The starting design is a nanobody (VHH) modelled against a STAS/SEC14 domain-containing protein from Hymenobacteraceae. All structures and binding effects here are computed, not measured.

Target: MLTKAKELHSEDYVNIWFHEDTNTLEMEWLDYVSSYRFKPTLEQALELAVQQNARYWLANRVQMRELSDQDRKWVTDTWLPKFLEHNFKKLAVVEPANALHRVFEDQLLHNTNGTPVEIKCFQKRSEAMDWIVEDFEL

Starting design: QVQLVESGGGLVQPGGSLRLSCAASGFDISDYWMNWYRQVPGQGLEWVTSIFRSGRTNYADSVKGRFTVSRDNPKSTVSLQMNSLKPEDTGVYYCMALYVGYPGVNHWGQGTQVTVSS

Structure prediction before any mutation:
């Protein structure tokens, strides 16, 4: 049986995929995750993306519950600086429409101003995927 | 029912050309990235090329400049033009459709054999 992408890691709350065709690391969050698990998993995903020399990051949070304020702050203060040390071009975040997502998006954009990384949030995975492939030739 | 059927494989001499076709039925390929993979004898499955919904493409380094992928959404087909074939291109070539929405569901064809040999 053949699969579409390289599954790098899998837990009850997350699947981590590498898409060779777009050089994209996708985190498919499946459920609620405690801070205790969330932070190490996000750090592990970054290590895996670096091993694959990924250029794109797709955070698929369609099924994920809202992050706490503390976890959002940890992402912007601790994880994001590490992410920016690498060769990523785009960070795409897919979430359902929600007022709290706008706050998090604003925090990400504020912390990436002046860097080469483009960040964008979407309500649909298809829109995020289309945005990533805009970098590829006709 | 959903189906992908590859055709156009065969035996060809090094330096020759082949054109593979993938015919889709039971779904609309316009919402899918269309992909070619190959299984090379003694090796695992290798990504070859993708053509995205926009018509944009990407190629593995080993085939770049030699292979050209295209899609015809009204005819529900994807094609792979393979030029300057090498013995290391030998393998079973699979078409794969990747749904760009969520959940990301895949459809695979049964494969077509390409043999590059003197």
């Amino acid at each position: 049986m053949l699969t579409k992408a390289k599954e790098l890691h899998s837990e009850d709350y997350v699947n981590i995929w590498f898409h060779e065709d777009t050089n994209t690391l996708e985190m498919e969050w499946l459920d609620y995750v405690s801070s205790y698990r969330f932070k190490p998993t996000l750090e592990q995903a970054l290590e895996l993306a670096v091993q694959q020399n990924a250029r794109y990051w797709l955070a698929n949070r369609v099924q994920m519950r809202e992050l706490s304020d503390q976890d959002r702050k940890w992402v912007t203060d601790t994880w994001l600086p590490k992410f920016l040390e690498h060769n990523f071009k785009k960070l795409a975040v897919v979430e359902p429409a929600n007022a709290l997502h706008r706050v998090f998006e604003d925090q990400l954009l504020h912390n990436t101003n002046g860097t080469p990384v483009e960040i964008k949030c979407f309500q649909k995975r298809s829109e995020a995927m289309d945005w990533i492939v805009e970098d590829f030739e006709l | 029912q959903v189906q992908l059927v590859e055709s156009g494989g065969g035996l060809v001499q090094p330096g020759g050309s082949l054109r593979l076709s993938c015919a889709a039925s039971g779904f609309d390929i316009s919402d899918y990235w269309m992909n070619w993979y190959r299984q090379v004898p003694g090796q695992g499955l290798e990504w070859v090329t993708s053509i995205f919904r926009s018509g944009r493409t990407n190629y593995a380094d080993s085939v770049k400049g030699r292979f050209t992928v295209s899609r015809d959404n009204p005819k529900s087909t994807v094609s792979l033009q393979m030029n300057s074939l090498k013995p290391e291109d030998t393998g079973v070539y699979y078409c794969m459709a990747l749904y760009v929405g969520y959940p990301g569901v895949n459809h695979w064809g049964q494969g077509t054999q390409v043999t590059v040999s003197s």

Numbering is sequential along each chain, not by an antibody scheme. The binder's Trp33 (CDR1) and Phe52 (CDR2) share a patch around target Asp21, Thr22 and Val133, and CDR2 continues along the target's C-terminal tail. CDR3 hydrogen-bonds through its backbone to target Arg125 and Ser126, while framework residues meet the target's N-terminus and its Glu20–Asp21 loop.

## Step 1: Y99N

Y99N, in CDR3, is predicted to bind much worse. Tyr99 makes a backbone hydrogen bond to target Arg125, and the variant has no reliable pose. Asparagine offers the same backbone, so that contact does not explain the loss.

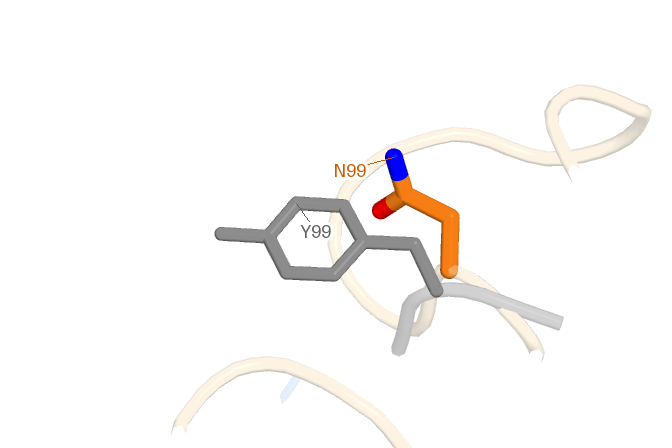
Y99N, with the old side chain gray and the new orange; target residues, blue elsewhere, are too distant to appear. Only one of the repeated predictions is pictured each time, with dashes for its possible hydrogen bonds; the description keeps to bonds found in a majority of the models.

## Step 2: S50L

S50L, in CDR2, underperforms badly in silico. Ser50 sits against target Asp21 and hydrogen-bonds to it. With leucine the binder cannot be placed confidently, perhaps because a larger side chain crowds this loop.

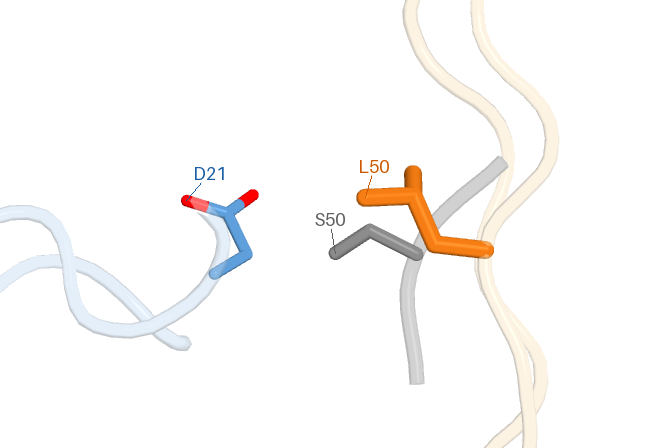
S50L beside target Asp21.

## Step 3: V100L

V100L gives a far poorer predicted binder. In CDR3, Val100 rests on target Ser126, their backbones hydrogen-bonded. The variant's placement is uncertain; leucine's extra reach may prevent so close an approach to the helix.

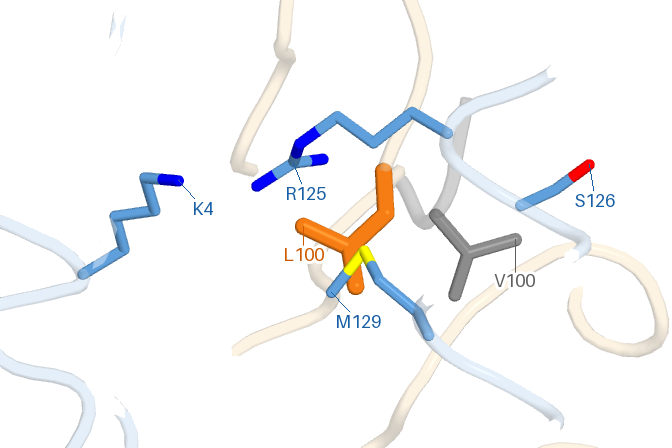
V100L overlaid on the parent pose, with target Lys4, Arg125, Ser126 and Met129.

## Step 4: R53I

R53I, in CDR2, is expected to hurt severely. Arg53 forms a salt bridge with target Asp130, which short, uncharged isoleucine cannot make. That loss probably explains why no dependable pose emerges.

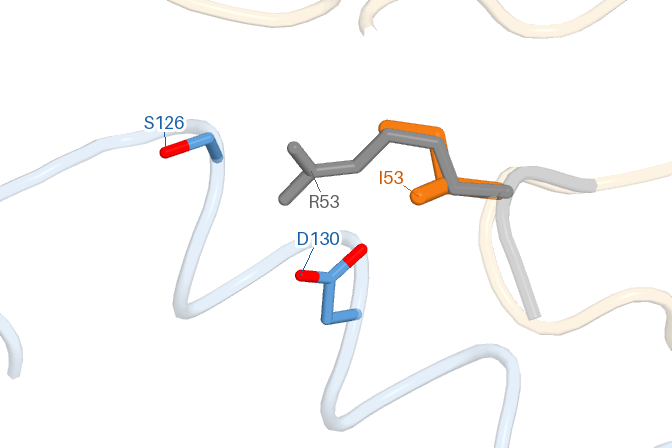
R53I overlaid on the parent pose, near target Ser126 and Asp130.

## Step 5: S50N

S50N is predicted to bind far worse, and its pose is unresolved. Asparagine could in principle hydrogen-bond to target Asp21 as serine does. With polar and nonpolar replacements both failing, size looks like the constraint.

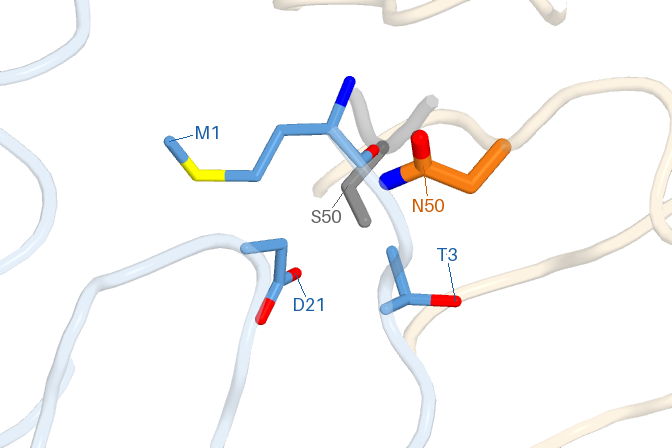
S50N with target Met1, Thr3 and Asp21.

## Step 6: F52R + V105L + N106K

F52R + V105L + N106K strongly underperforms in silico, with no convincing pose. Phe52 lies against target Asp21, Thr22, Val133 and Phe136; in CDR3, Val105 has no steady partner and Asn106 meets target Lys4. Arginine may suit the partly hydrophobic patch poorly, and the two lysines may repel, but the effects cannot be separated.

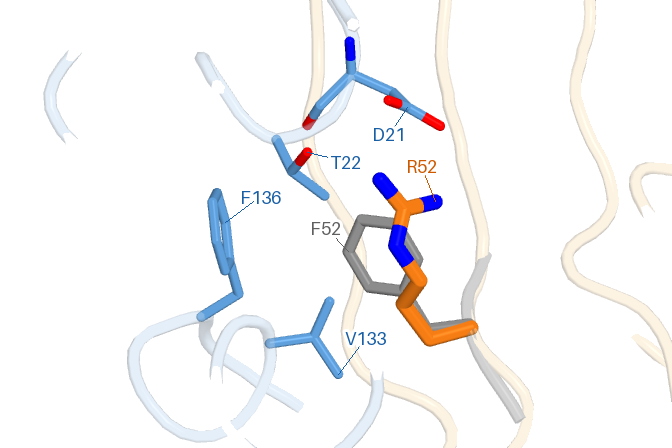
F52R overlaid on the parent pose, among target Asp21, Thr22, Val133 and Phe136.

## Step 7: G104P

G104P, in CDR3, gives a much better predicted binder, which becomes the parent sequence. Gly104 only grazes target Lys4 and Arg125, whereas proline nestles against target Glu28 and Arg125. Its ring adds contact surface and restricts the backbone, which may hold the loop in a shape suited to binding.

Elsewhere, framework Tyr37 gains a hydrogen bond to target Glu20, and binder Arg56 reaches target Val133. The binder also gives up Leu45's contact with target Leu2, and the hydrogen bonds from Ser50 to target Asp21 and from Tyr102 to target Gln63.

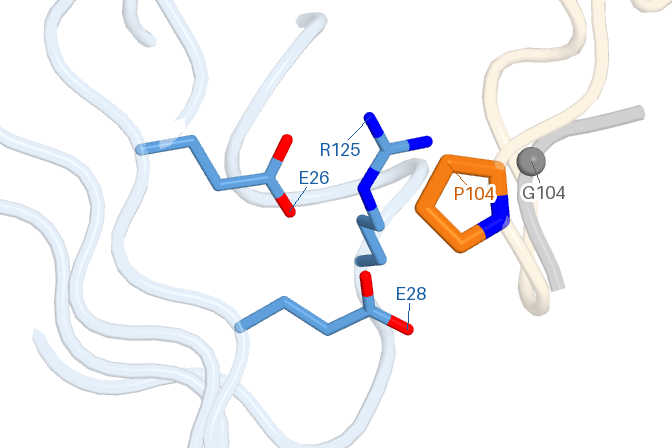
G104P with target Glu26, Glu28 and Arg125.

## Step 8: R56T

R56T, in CDR2, is predicted to bind much worse. Arg56 stretches across target Val133, Glu134 and Phe136 through Leu138, hydrogen-bonding to the Phe136 backbone. The threonine variant finds no settled pose, suggesting that this parent sequence relies on the long side chain's contacts.

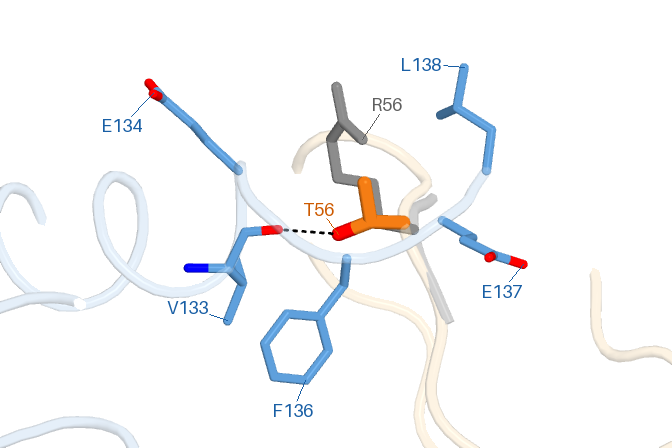
R56T beside target Val133, Glu134 and Phe136 through Leu138.

## Step 9: R56T + L98R + N106D

R56T + L98R + N106D outperforms the parent sequence in silico, and all three replacements are carried forward. In CDR3, Leu98 merely brushes target His19, Asp21 and Met129; arginine lies against His19 and Met129 and forms a salt bridge with Asp21. Thr56 retains contact with target Phe136 through Leu138 but loses Val133, Glu134 and the hydrogen bond. Binder position 106 stays peripheral.

Binder Thr57 adds a hydrogen bond to the backbone of target Glu137, Val100 gains contact with target Met129, and Ser50 eases off target Asp21. Since R56T alone is unfavorable, one or both of its companions must compensate. The new salt bridge is a plausible cause, though no variant isolates it.

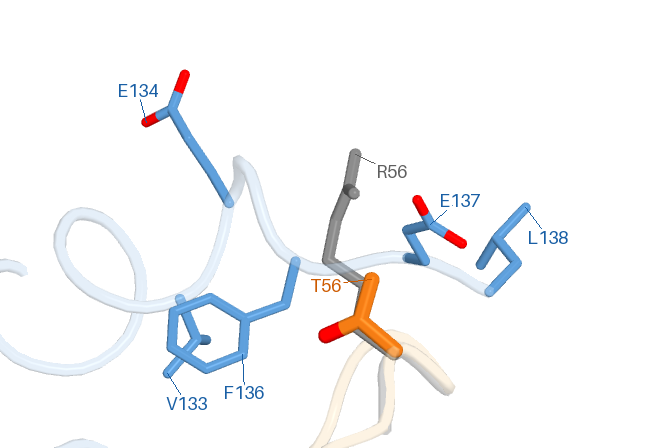
R56T with target Val133, Glu134 and Phe136 through Leu138.

## Step 10: R53I

On the new parent sequence, R53I is expected to hurt greatly. The salt bridge to target Asp130 disappears, and isoleucine hardly reaches the helix. The pose shifts, costing Phe52 its contact with target Phe136, Thr56 its contact with target Leu138, and Thr57 its backbone pairing with target Glu137. Arg53 thus appears to anchor CDR2.

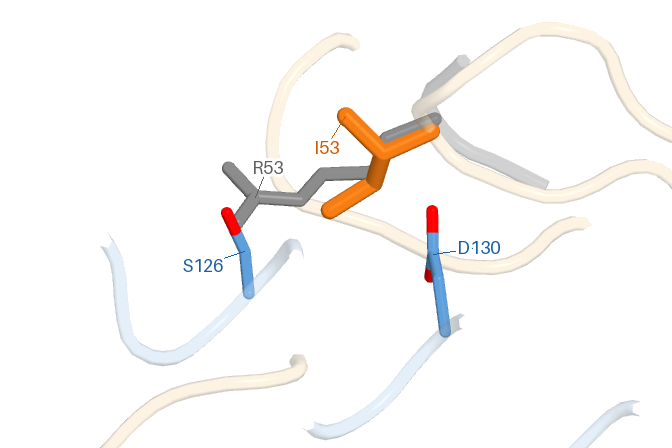
R53I near target Ser126 and Asp130, with the parent overlaid on the new pose.

## Step 11: W33R + T56S + V100A

W33R + T56S + V100A yields a far poorer predicted binder with no trustworthy pose. Trp33 covers target Asp21, Thr22, Met129 and Val133. Arginine puts a charge in place of that broad ring, while the other replacements trim side chains touching the target's tail and helix. Any of them could contribute.

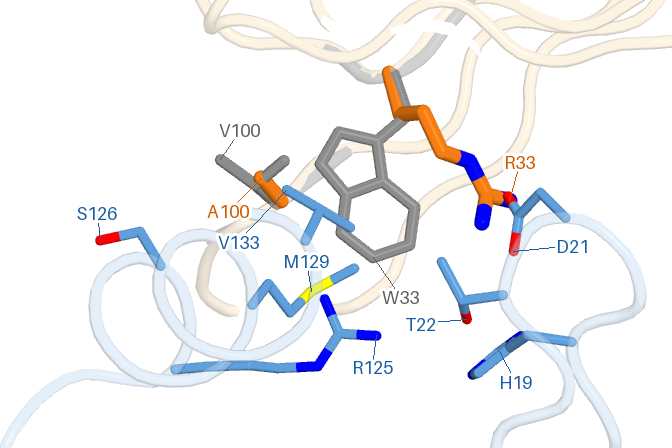
W33R + V100A overlaid on the parent pose, with target Asp21, Ser126, Met129 and Val133.

## Step 12: D106G

D106G, in CDR3, underperforms sharply in silico and leaves the pose uncertain. Asp106 only skims target Ala5, so contacts do not account for this. Glycine may make the loop too flexible.

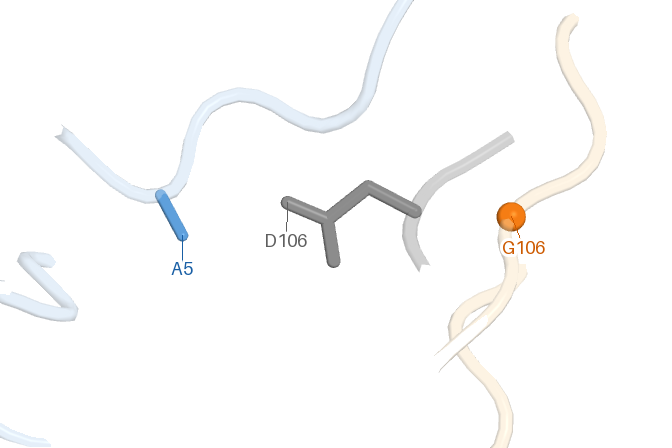
D106G near target Ala5.

## Step 13: S50K + R98L + P104L

S50K + R98L + P104L is predicted to bind far worse, with no reliable placement. It removes Arg98's salt bridge to target Asp21, replaces the proline lying against target Glu28 and Arg125, and enlarges binder position 50. Each is a plausible liability, but their shares are unknown.

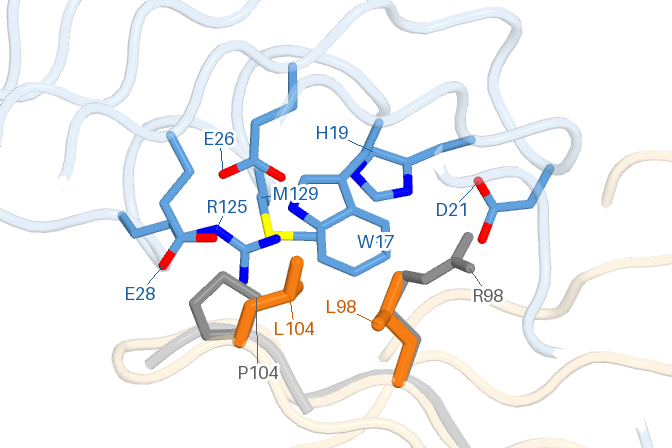
R98L + P104L overlaid on the parent pose, with target His19, Asp21, Glu28 and Arg125.

## Step 14: T56Y + Y99F + V100A

T56Y + Y99F + V100A is expected to hurt heavily, and no clear pose results. Tyrosine adds bulk where Thr56 meets the target's tail, binder position 99 loses its hydroxyl, and alanine offers less surface to target Ser126 and Met129. No single replacement can be blamed.

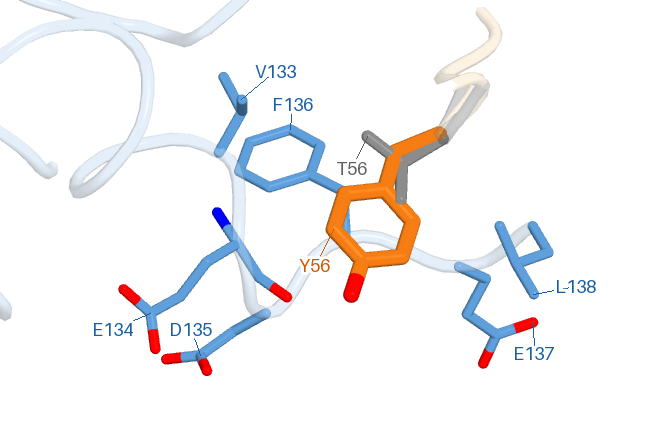
T56Y overlaid on the parent pose, along target Val133 through Leu138.

## Step 15: Y102W

Y102W, in CDR3, makes a much poorer predicted binder. Tyr102 fits among target Glu28, Asn60, Val62 and Gln63, hydrogen-bonding to Glu28. Tryptophan is larger and lacks the hydroxyl; either difference might explain why the variant cannot be placed confidently.

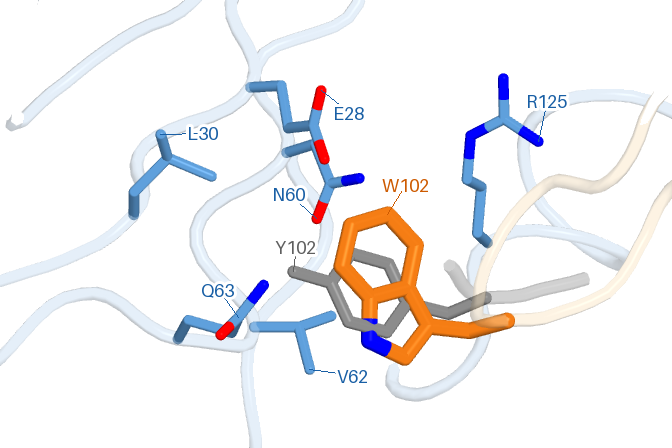
Y102W among target Glu28, Asn60, Val62 and Gln63.

## Step 16: W33R + Y102N + P104D

W33R + Y102N + P104D underperforms by a wide margin in silico, without a dependable pose. Three rings that rest on the target vanish together, and the new aspartate may be repelled by target Glu28. The individual effects remain unresolved.

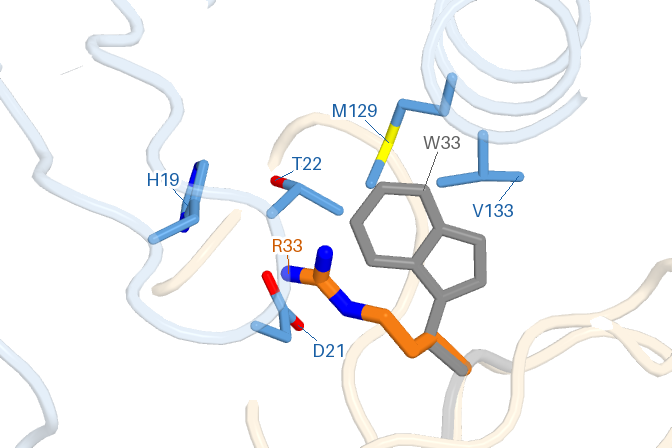
W33R overlaid on the parent pose, with target Asp21, Thr22, Met129 and Val133.

## Step 17: S50N + T57S + V100I

S50N + T57S + V100I is predicted to bind much worse, and its placement is doubtful. Binder Thr57 and Val100 pair backbone to backbone with target Glu137 and Ser126 respectively, and even conservative changes might disturb those fits. S50N, already unfavorable alone on the starting design, could also be responsible.

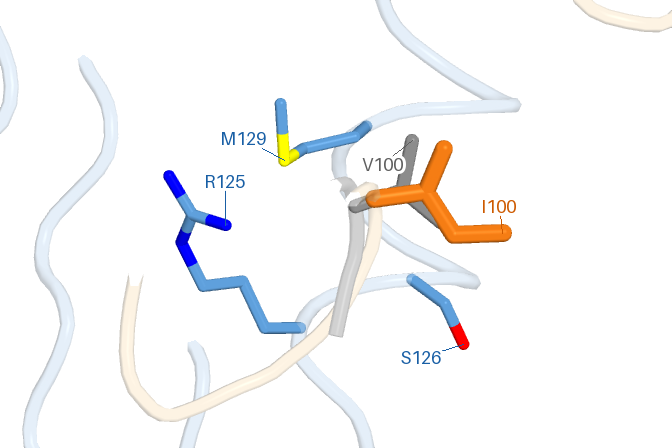
V100I overlaid on the parent pose, with target Arg125, Ser126 and Met129.

## Step 18: G101I

G101I, in CDR3, is expected to hurt severely. Gly101's backbone hydrogen-bonds to target Arg125, and the variant has no convincing pose. A branched side chain may crowd the helix or forbid a turn that glycine allows.

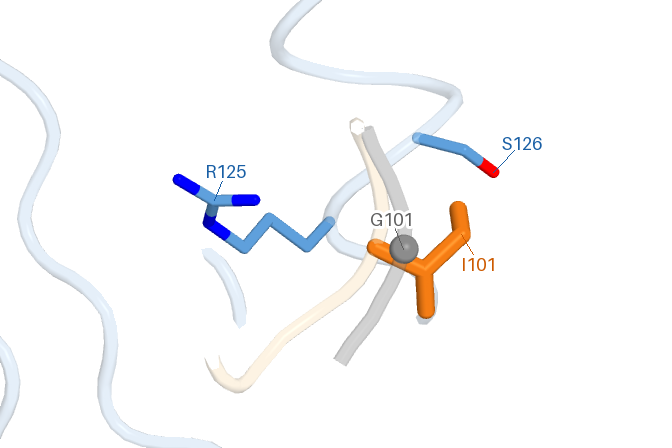
G101I overlaid on the parent pose, beside target Arg125 and Ser126.

## What the predictions favor

The best design is that of step 9, carrying R56T + L98R + G104P + N106D. It is predicted to bind far better than the start, with a confidently modelled interface.

Final design: QVQLVESGGGLVQPGGSLRLSCAASGFDISDYWMNWYRQVPGQGLEWVTSIFRSGTTNYADSVKGRFTVSRDNPKSTVSLQMNSLKPEDTGVYYCMARYVGYPPVDHWGQGTQVTVSS

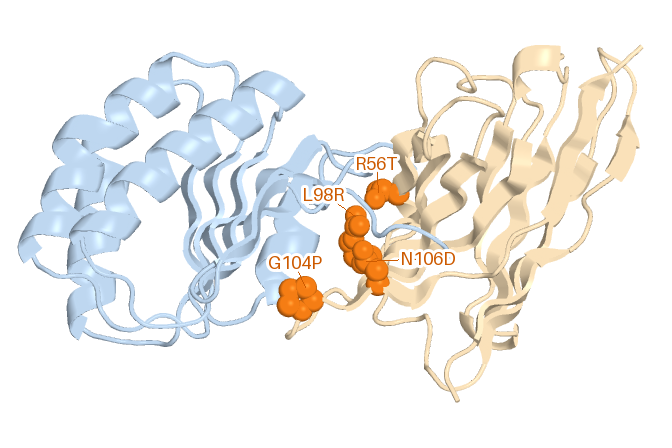
The final complex, target pale blue and binder pale orange, with side chains that differ from the start as orange spheres.

The predictions favor a binder with aromatic Trp33 and Phe52 over the patch around target Thr22 and Val133, and arginines at 53 and 98 facing target Asp130 and Asp21. Of those salt bridges, only Arg53's is tested by a single replacement. In CDR3 they favor Tyr99, compact Val100 and Gly101 presenting their backbone to target Arg125 and Ser126, Tyr102 hydrogen-bonding to target Glu28, and a rigid proline at 104, the clearest single gain. Binder positions 56 to 58 hold the target's tail, with threonine at 56 succeeding only alongside L98R + N106D.

They disfavor enlarging the binder's Ser50, Val100, Gly101 or Tyr102, exchanging Arg53 for a hydrophobic residue, and placing asparagine at 99 or glycine at 106, even though the side chains at those last two positions make little contact with the target.